The target is a DUF538 family protein from Pentapetalae, possibly a single domain of it: MQKPLPELLKDYDLAVGIFPRDATNYEFNEETGKLTVYIPSICEVGYKDSSVLRFSTTVTGYLEKGKLADIDGMKTKVMIWVKVSCISADGGKLHFTAGMKKNQE

The starting antibody Fv has a heavy chain (HC) and a light chain (LC), each numbered sequentially: VH: EVQLVESGGGLVQPGRSLTLSCGASGFTFSDYPMHWVRQAPGKGLEWVSGIDEDGDSTGYADSVKGRFIISRDNAKNSLYLHMRSLTAEDTALYYCAKYVYIDASTGSMVIYWGQGTLVTVSS VL: QSVLTQPPSVSAAPGQKVAISCSGSTSLNDLFPFSWYQQFPGTAPKLLLYDNNKRPSGIPDRFSGSKSGTSATLGITGLQTGDEAVYFCSTIDAKRNVQLFGGGTKLTVL

Every structure and binding outcome here is a prediction from a modeled interface, not a measurement.

What happens with HC A104D, in CDR-H3? Predicted binding is reduced. The alanine rests against target F96 and shares a backbone hydrogen bond with it, whereas the aspartate holds no lasting contact. The pose shifts, and HC P33 and HC Y101 lose target V82. A charge probably sits poorly against the aromatic ring.

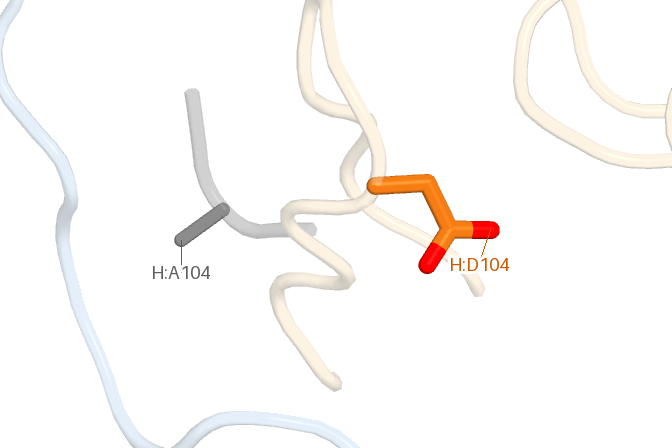
HC A104D, with the old binder laid onto the new pose, shows the old side chain in gray and the new in orange, with no target residue (blue in close-ups) near enough to draw. Only one of the repeated predictions is pictured each time, with dashes for its possible hydrogen bonds; the text goes by what most predictions agree on, which may be fewer bonds.

How does HC Y32S/M109A fare? It is expected to be a stronger binder and becomes the baseline. In CDR-H1, serine only grazes target M100, which the tyrosine lay against, and in CDR-H3, alanine gives up a faint contact with target V78. The gains come elsewhere: HC P33 reaches target G99, while HC E53 and HC Y101 hydrogen-bond to the backbone of target K83 and A98, respectively. Removing bulk may let the loops settle, though neither substitution can be credited alone.

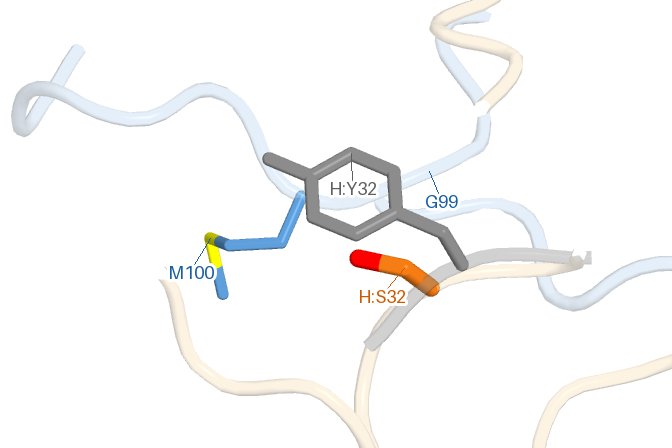
HC Y32S is shown with target G99 and M100.

Can arginine replace a CDR-H3 tyrosine, as in HC Y101R? The predicted effect is strongly negative. The tyrosine lies against target V78 and A98 and bonds to the A98 backbone, while arginine merely brushes A98 and M100. HC E53 and HC D54 also lose their bonds to target K83. A flexible, charged side chain seems a poor match for this nonpolar patch.

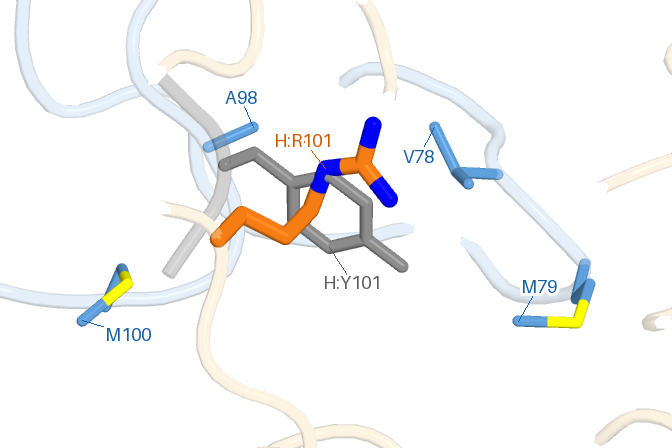
HC Y101R is shown with target V78, M79, A98 and M100.

What of HC S57V, in CDR-H2? Predicted binding is improved, and this mutant is the new baseline. Valine gives up the serine's hydrogen bond to the target W81 backbone but lies against both I80 and W81. HC Y101 also gains target V82, and LC F32 gains target V78. Covering hydrophobic surface appears to be worth more here than the polar bond.

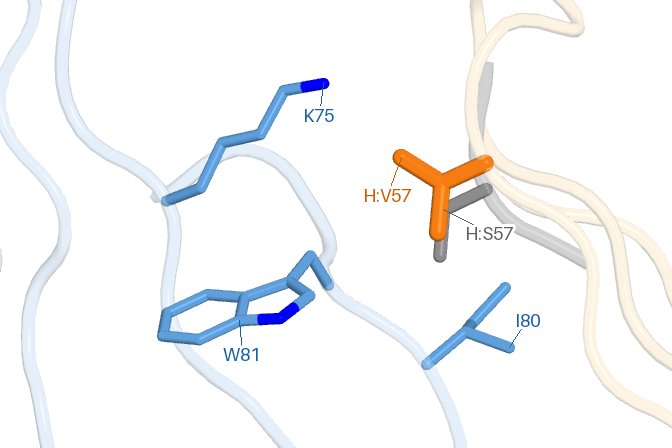
HC S57V is shown with target K75, I80 and W81.

Suppose both CDR3 loops change, with HC V100T and LC N97P? The mutant comes out behind in the prediction. Threonine keeps the valine's contact with target M100 and adds a hydrogen bond to the G99 backbone, and proline touches target M79 as the asparagine did. LC F32, however, loses target V78. The new bond does not ensure a gain, and the cost cannot be assigned to either substitution.

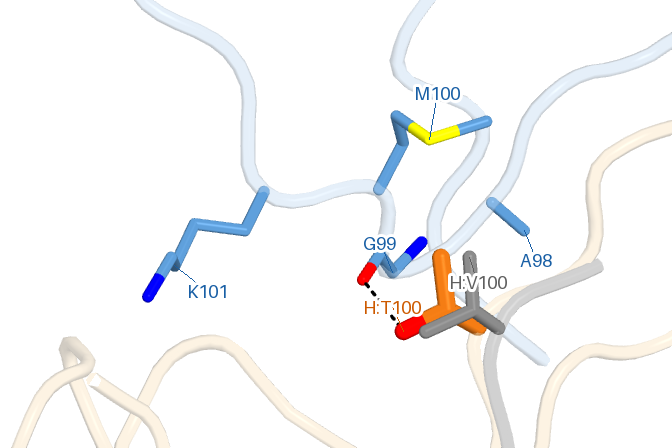
HC V100T is shown with target A98, G99, M100 and K101.

What does HC H35Q do in CDR-H1? Predicted binding is greatly reduced. The histidine only skims target M79, yet with glutamine the complex cannot be modeled reliably. So slight a contact does not explain this; the ring may help support the neighboring loops.

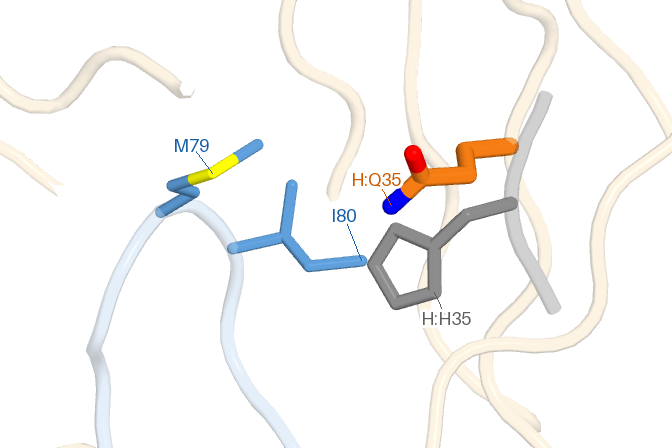
HC H35Q is shown with target M79 and I80.

Does leucine serve for tyrosine in HC Y99L, in CDR-H3? It is expected to be a much weaker binder. The tyrosine presses against target M79, whereas leucine hardly reaches M79 or G99. HC V57 also loses target I80, and HC D54 its salt bridge to target K83. Hydrophobicity alone seems insufficient without the ring's reach and flat face.

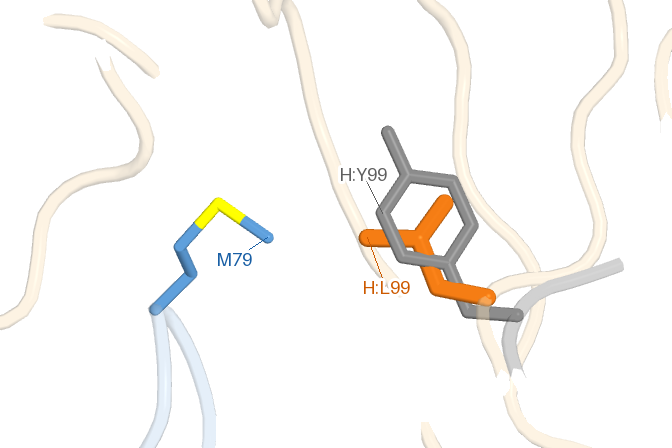
HC Y99L is shown with target M79.

What if a CDR-H2 acid is shortened, with HC E53D? The mutant falls far behind in the prediction. Glutamate lies along target K83 and bonds to its backbone; aspartate instead forms salt bridges with target K75 and K83. HC D31 also pairs with K83, but HC D54 loses that bridge and LC F32 loses target V78. The longer side chain's fit apparently matters more than added charge pairs.

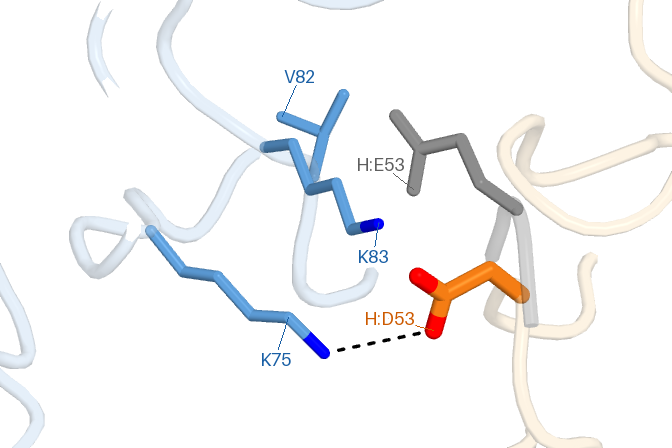
HC E53D is shown with target K75, V82 and K83.

And if that substitution is paired with a longer CDR-H3 acid, in HC E53D/D103E? The predicted effect is strongly negative. HC D53 bridges to target K75 but lacks the glutamate's hold on K83. HC E103 keeps the aspartate's contact and hydrogen bond with target H95 but loses the bond to the F96 backbone. Since HC E53D is so costly alone, the share due to HC D103E is unclear.

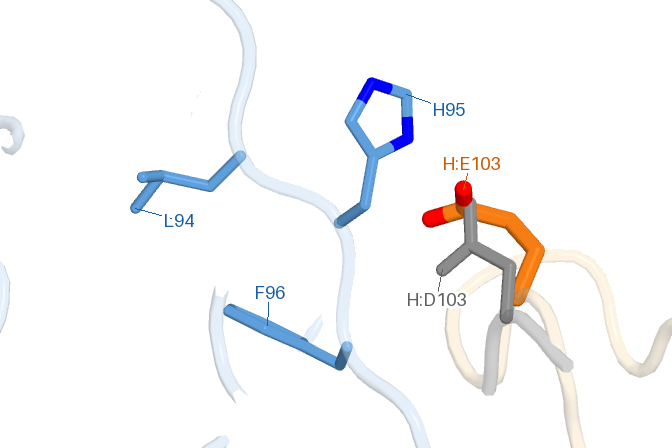
HC D103E is shown with target L94, H95 and F96.

How is an aromatic ring received in CDR-H1, with HC P33F? Predicted binding drops sharply. Phenylalanine keeps the proline's contacts with target V82 and G99 and adds A98. But HC D52 loses its salt bridge to target K75, and HC E53 lets go of target K83, suggesting that the bulk displaces CDR-H2.

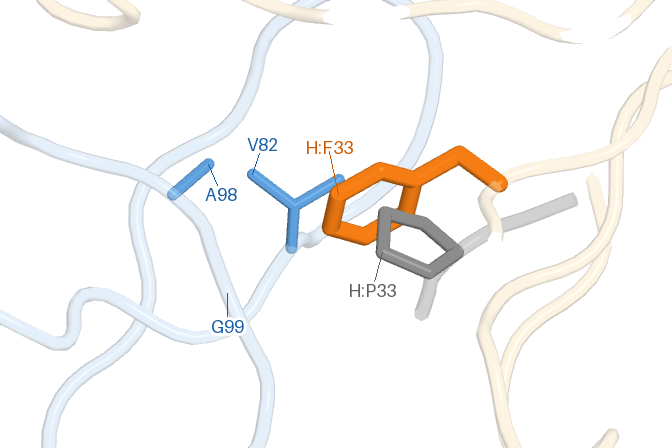
HC P33F is shown with target V82, A98 and G99.

What about a small hydrophobic residue, as in HC H35V? This mutant is expected to be a far weaker binder. As with glutamine, no trustworthy pose emerges. Both polar and nonpolar replacements fare badly, which suggests that histidine has a structural role beyond its light touch on target M79.

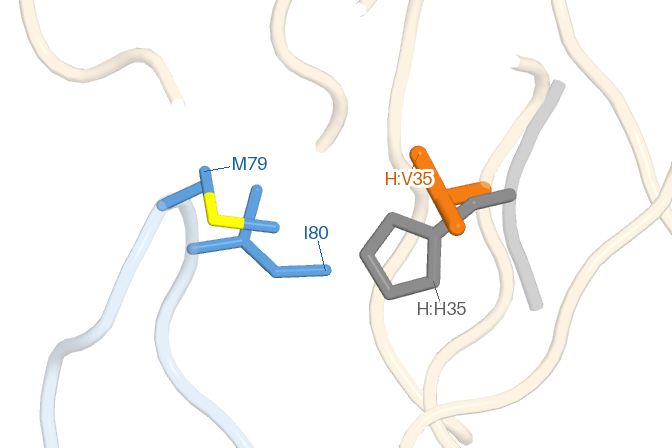
HC H35V, laid onto the earlier design's pose, is shown with target M79 and I80.

What comes of moving the aromatic bulk along CDR-H3, with HC Y101L/A104F? Predicted binding is much reduced. Leucine keeps target V78 and A98, including the backbone bond, but loses V82. Phenylalanine retains the alanine's hold on target F96 and adds S51 and T76. Meanwhile HC D103 loses its bond to the F96 backbone, HC D54 loses target K83, and HC V57 loses target I80. Either substitution could be responsible.

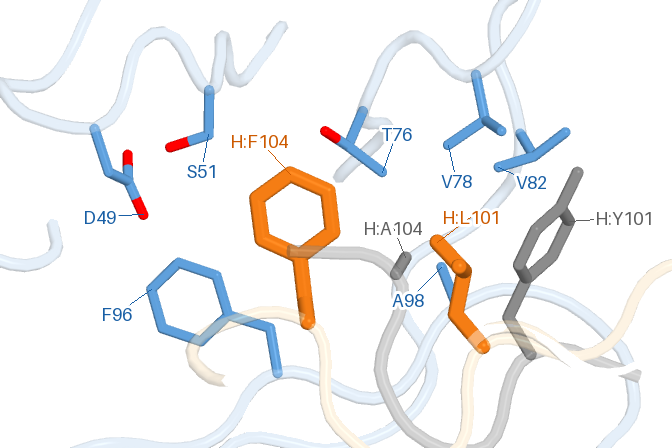
HC Y101L/A104F is shown with target D49, S51, T76, V78, V82, F96 and A98.

How does HC E53Y compare with the baseline? It comes out far behind in the prediction. The glutamate's grip on target K83 gives way to a complex too uncertain to read contacts from. Taken with the aspartate mutant, this suggests that the site needs both length and flexibility, and perhaps the negative charge.

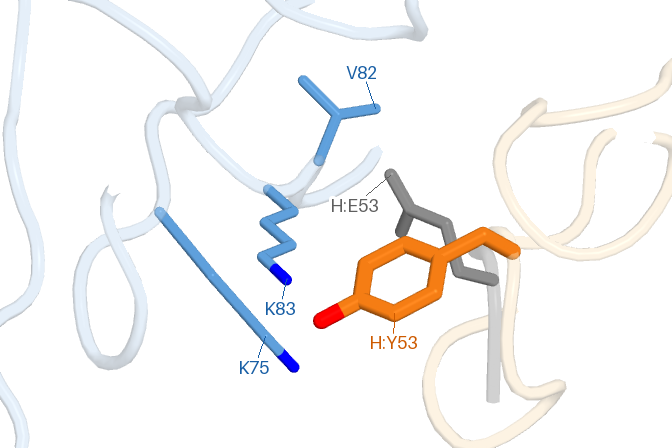
HC E53Y is shown with target K75, V82 and K83.

What follows from HC V57S/S105E, which restores one serine and replaces another? The predicted effect is heavily negative. HC S57 regains its bond to the target W81 backbone but loses I80. In CDR-H3, glutamate only grazes target H95 and F96, where serine sat against F96. The pose shifts, and HC K98 loses its bond to the target G99 backbone. The reversion undoes an earlier gain, but this mutant cannot separate the two effects.

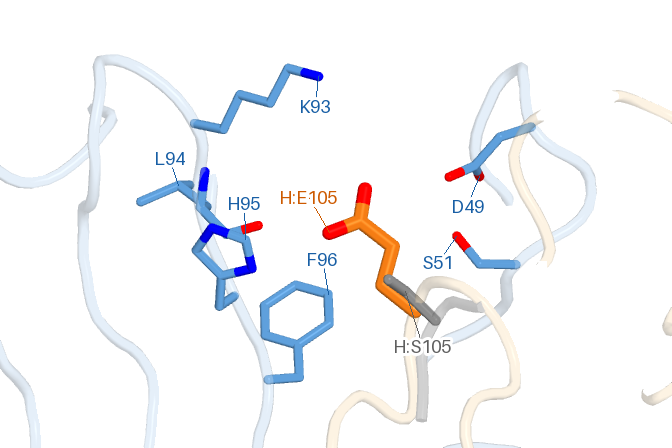
HC S105E is shown with target D49, S51, K93, L94, H95 and F96.

Does one extra carbon matter in LC V98I, in CDR-L3? Predicted binding is reduced. Both side chains make only glancing contact with target M79, and elsewhere HC Y101 loses target V82. The local contacts offer no clear explanation.

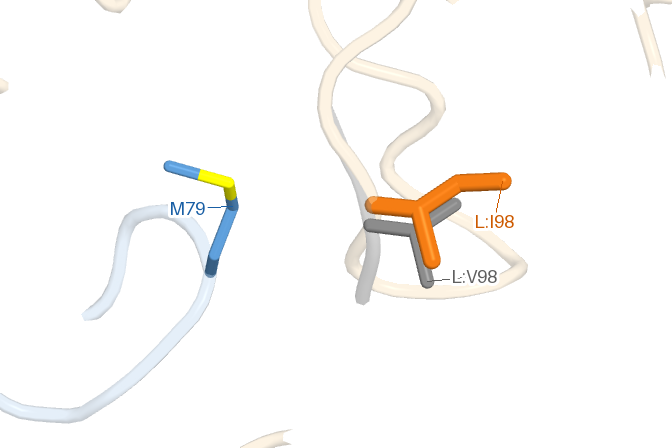
LC V98I is shown with target M79.

What does an acid do in HC Y101D? The mutant is expected to be a much weaker binder. Aspartate loses the tyrosine's contacts with target V78, V82 and A98 and just brushes M100, while the backbone bond to A98 passes to HC I102. With either charge faring badly, this patch appears to favor a large, uncharged side chain.

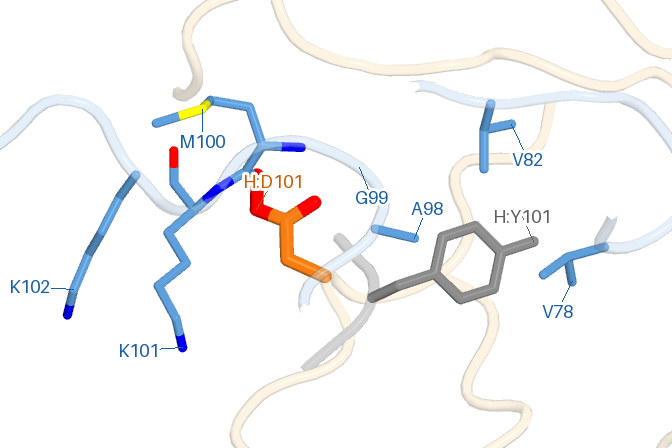
HC Y101D is shown with target V78, V82, A98, G99, M100, K101 and K102.

What does HC S105E do by itself? Predicted binding falls steeply, even with HC V57 in place. Glutamate loses the serine's contact with target F96 and finds no stable partner, and the binder's links to target I80, K83 and G99 weaken. Repulsion from nearby target D49 is a plausible cause.

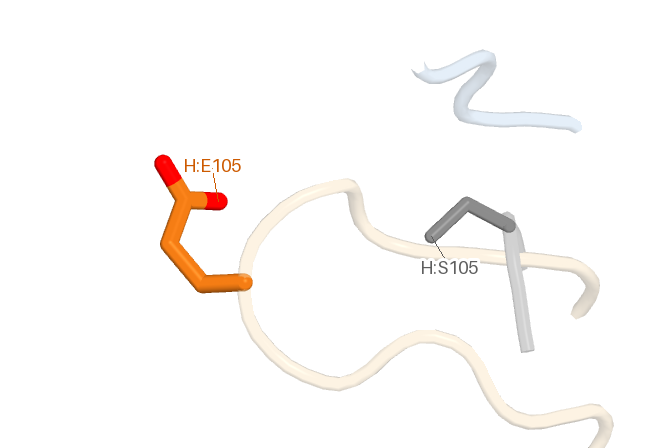
HC S105E is shown with the old binder laid onto the new pose and no target residue near enough to draw.

And the opposite charge, HC S105R? Predicted binding is essentially unchanged, so the baseline stays. Arginine keeps target F96, forms a salt bridge with D49, and hydrogen-bonds to S51 and the L94 backbone, while HC Y101 loses target V82. This fits a site that tolerates positive charge better than negative, though the cost of ordering and desolvating arginine may cancel its new bonds.

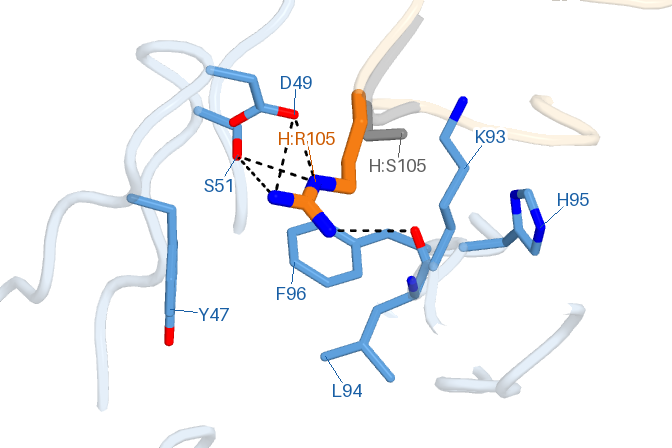
HC S105R is shown with target Y47, D49, S51, K93, L94, H95 and F96.

The best design overall carries HC Y32S/S57V/M109A. It is predicted to bind far better than the start, with a confidently modeled interface: VH: EVQLVESGGGLVQPGRSLTLSCGASGFTFSDSPMHWVRQAPGKGLEWVSGIDEDGDVTGYADSVKGRFIISRDNAKNSLYLHMRSLTAEDTALYYCAKYVYIDASTGSAVIYWGQGTLVTVSS VL: QSVLTQPPSVSAAPGQKVAISCSGSTSLNDLFPFSWYQQFPGTAPKLLLYDNNKRPSGIPDRFSGSKSGTSATLGITGLQTGDEAVYFCSTIDAKRNVQLFGGGTKLTVL

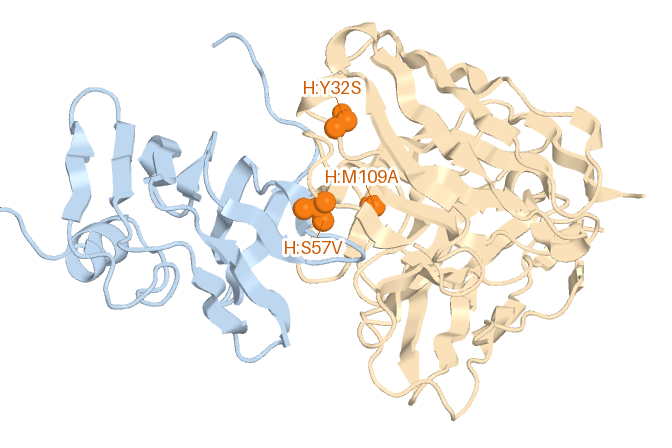
The final complex shows the target in pale blue, the binder in pale orange, and side chains that differ from the start as orange spheres.

What, then, does this target want? The predictions favor nonpolar cover for its stretch from V78 to V82: tyrosines at HC 99 and HC 101, valine at HC 57 and a compact proline at HC 33, with HC W47, LC F32 and LC I92 also covering V78 or M79. They favor backbone hydrogen bonds from CDR-H3 to target F96, A98 and G99, with aspartate at HC 103 and alanine at HC 104. Target K75 and K83 are best met by the acidic run of HC D52, E53 and D54, with glutamate's full length in the middle. HC 35 should stay histidine and LC 98 valine, and small residues at HC 32 and HC 109 are favored as a pair.

The predictions disfavor charge at HC 101, acids at HC 104 or HC 105, and bulky rings at HC 33 or HC 53. A new contact at the substituted position is not enough by itself, particularly when contacts elsewhere are lost.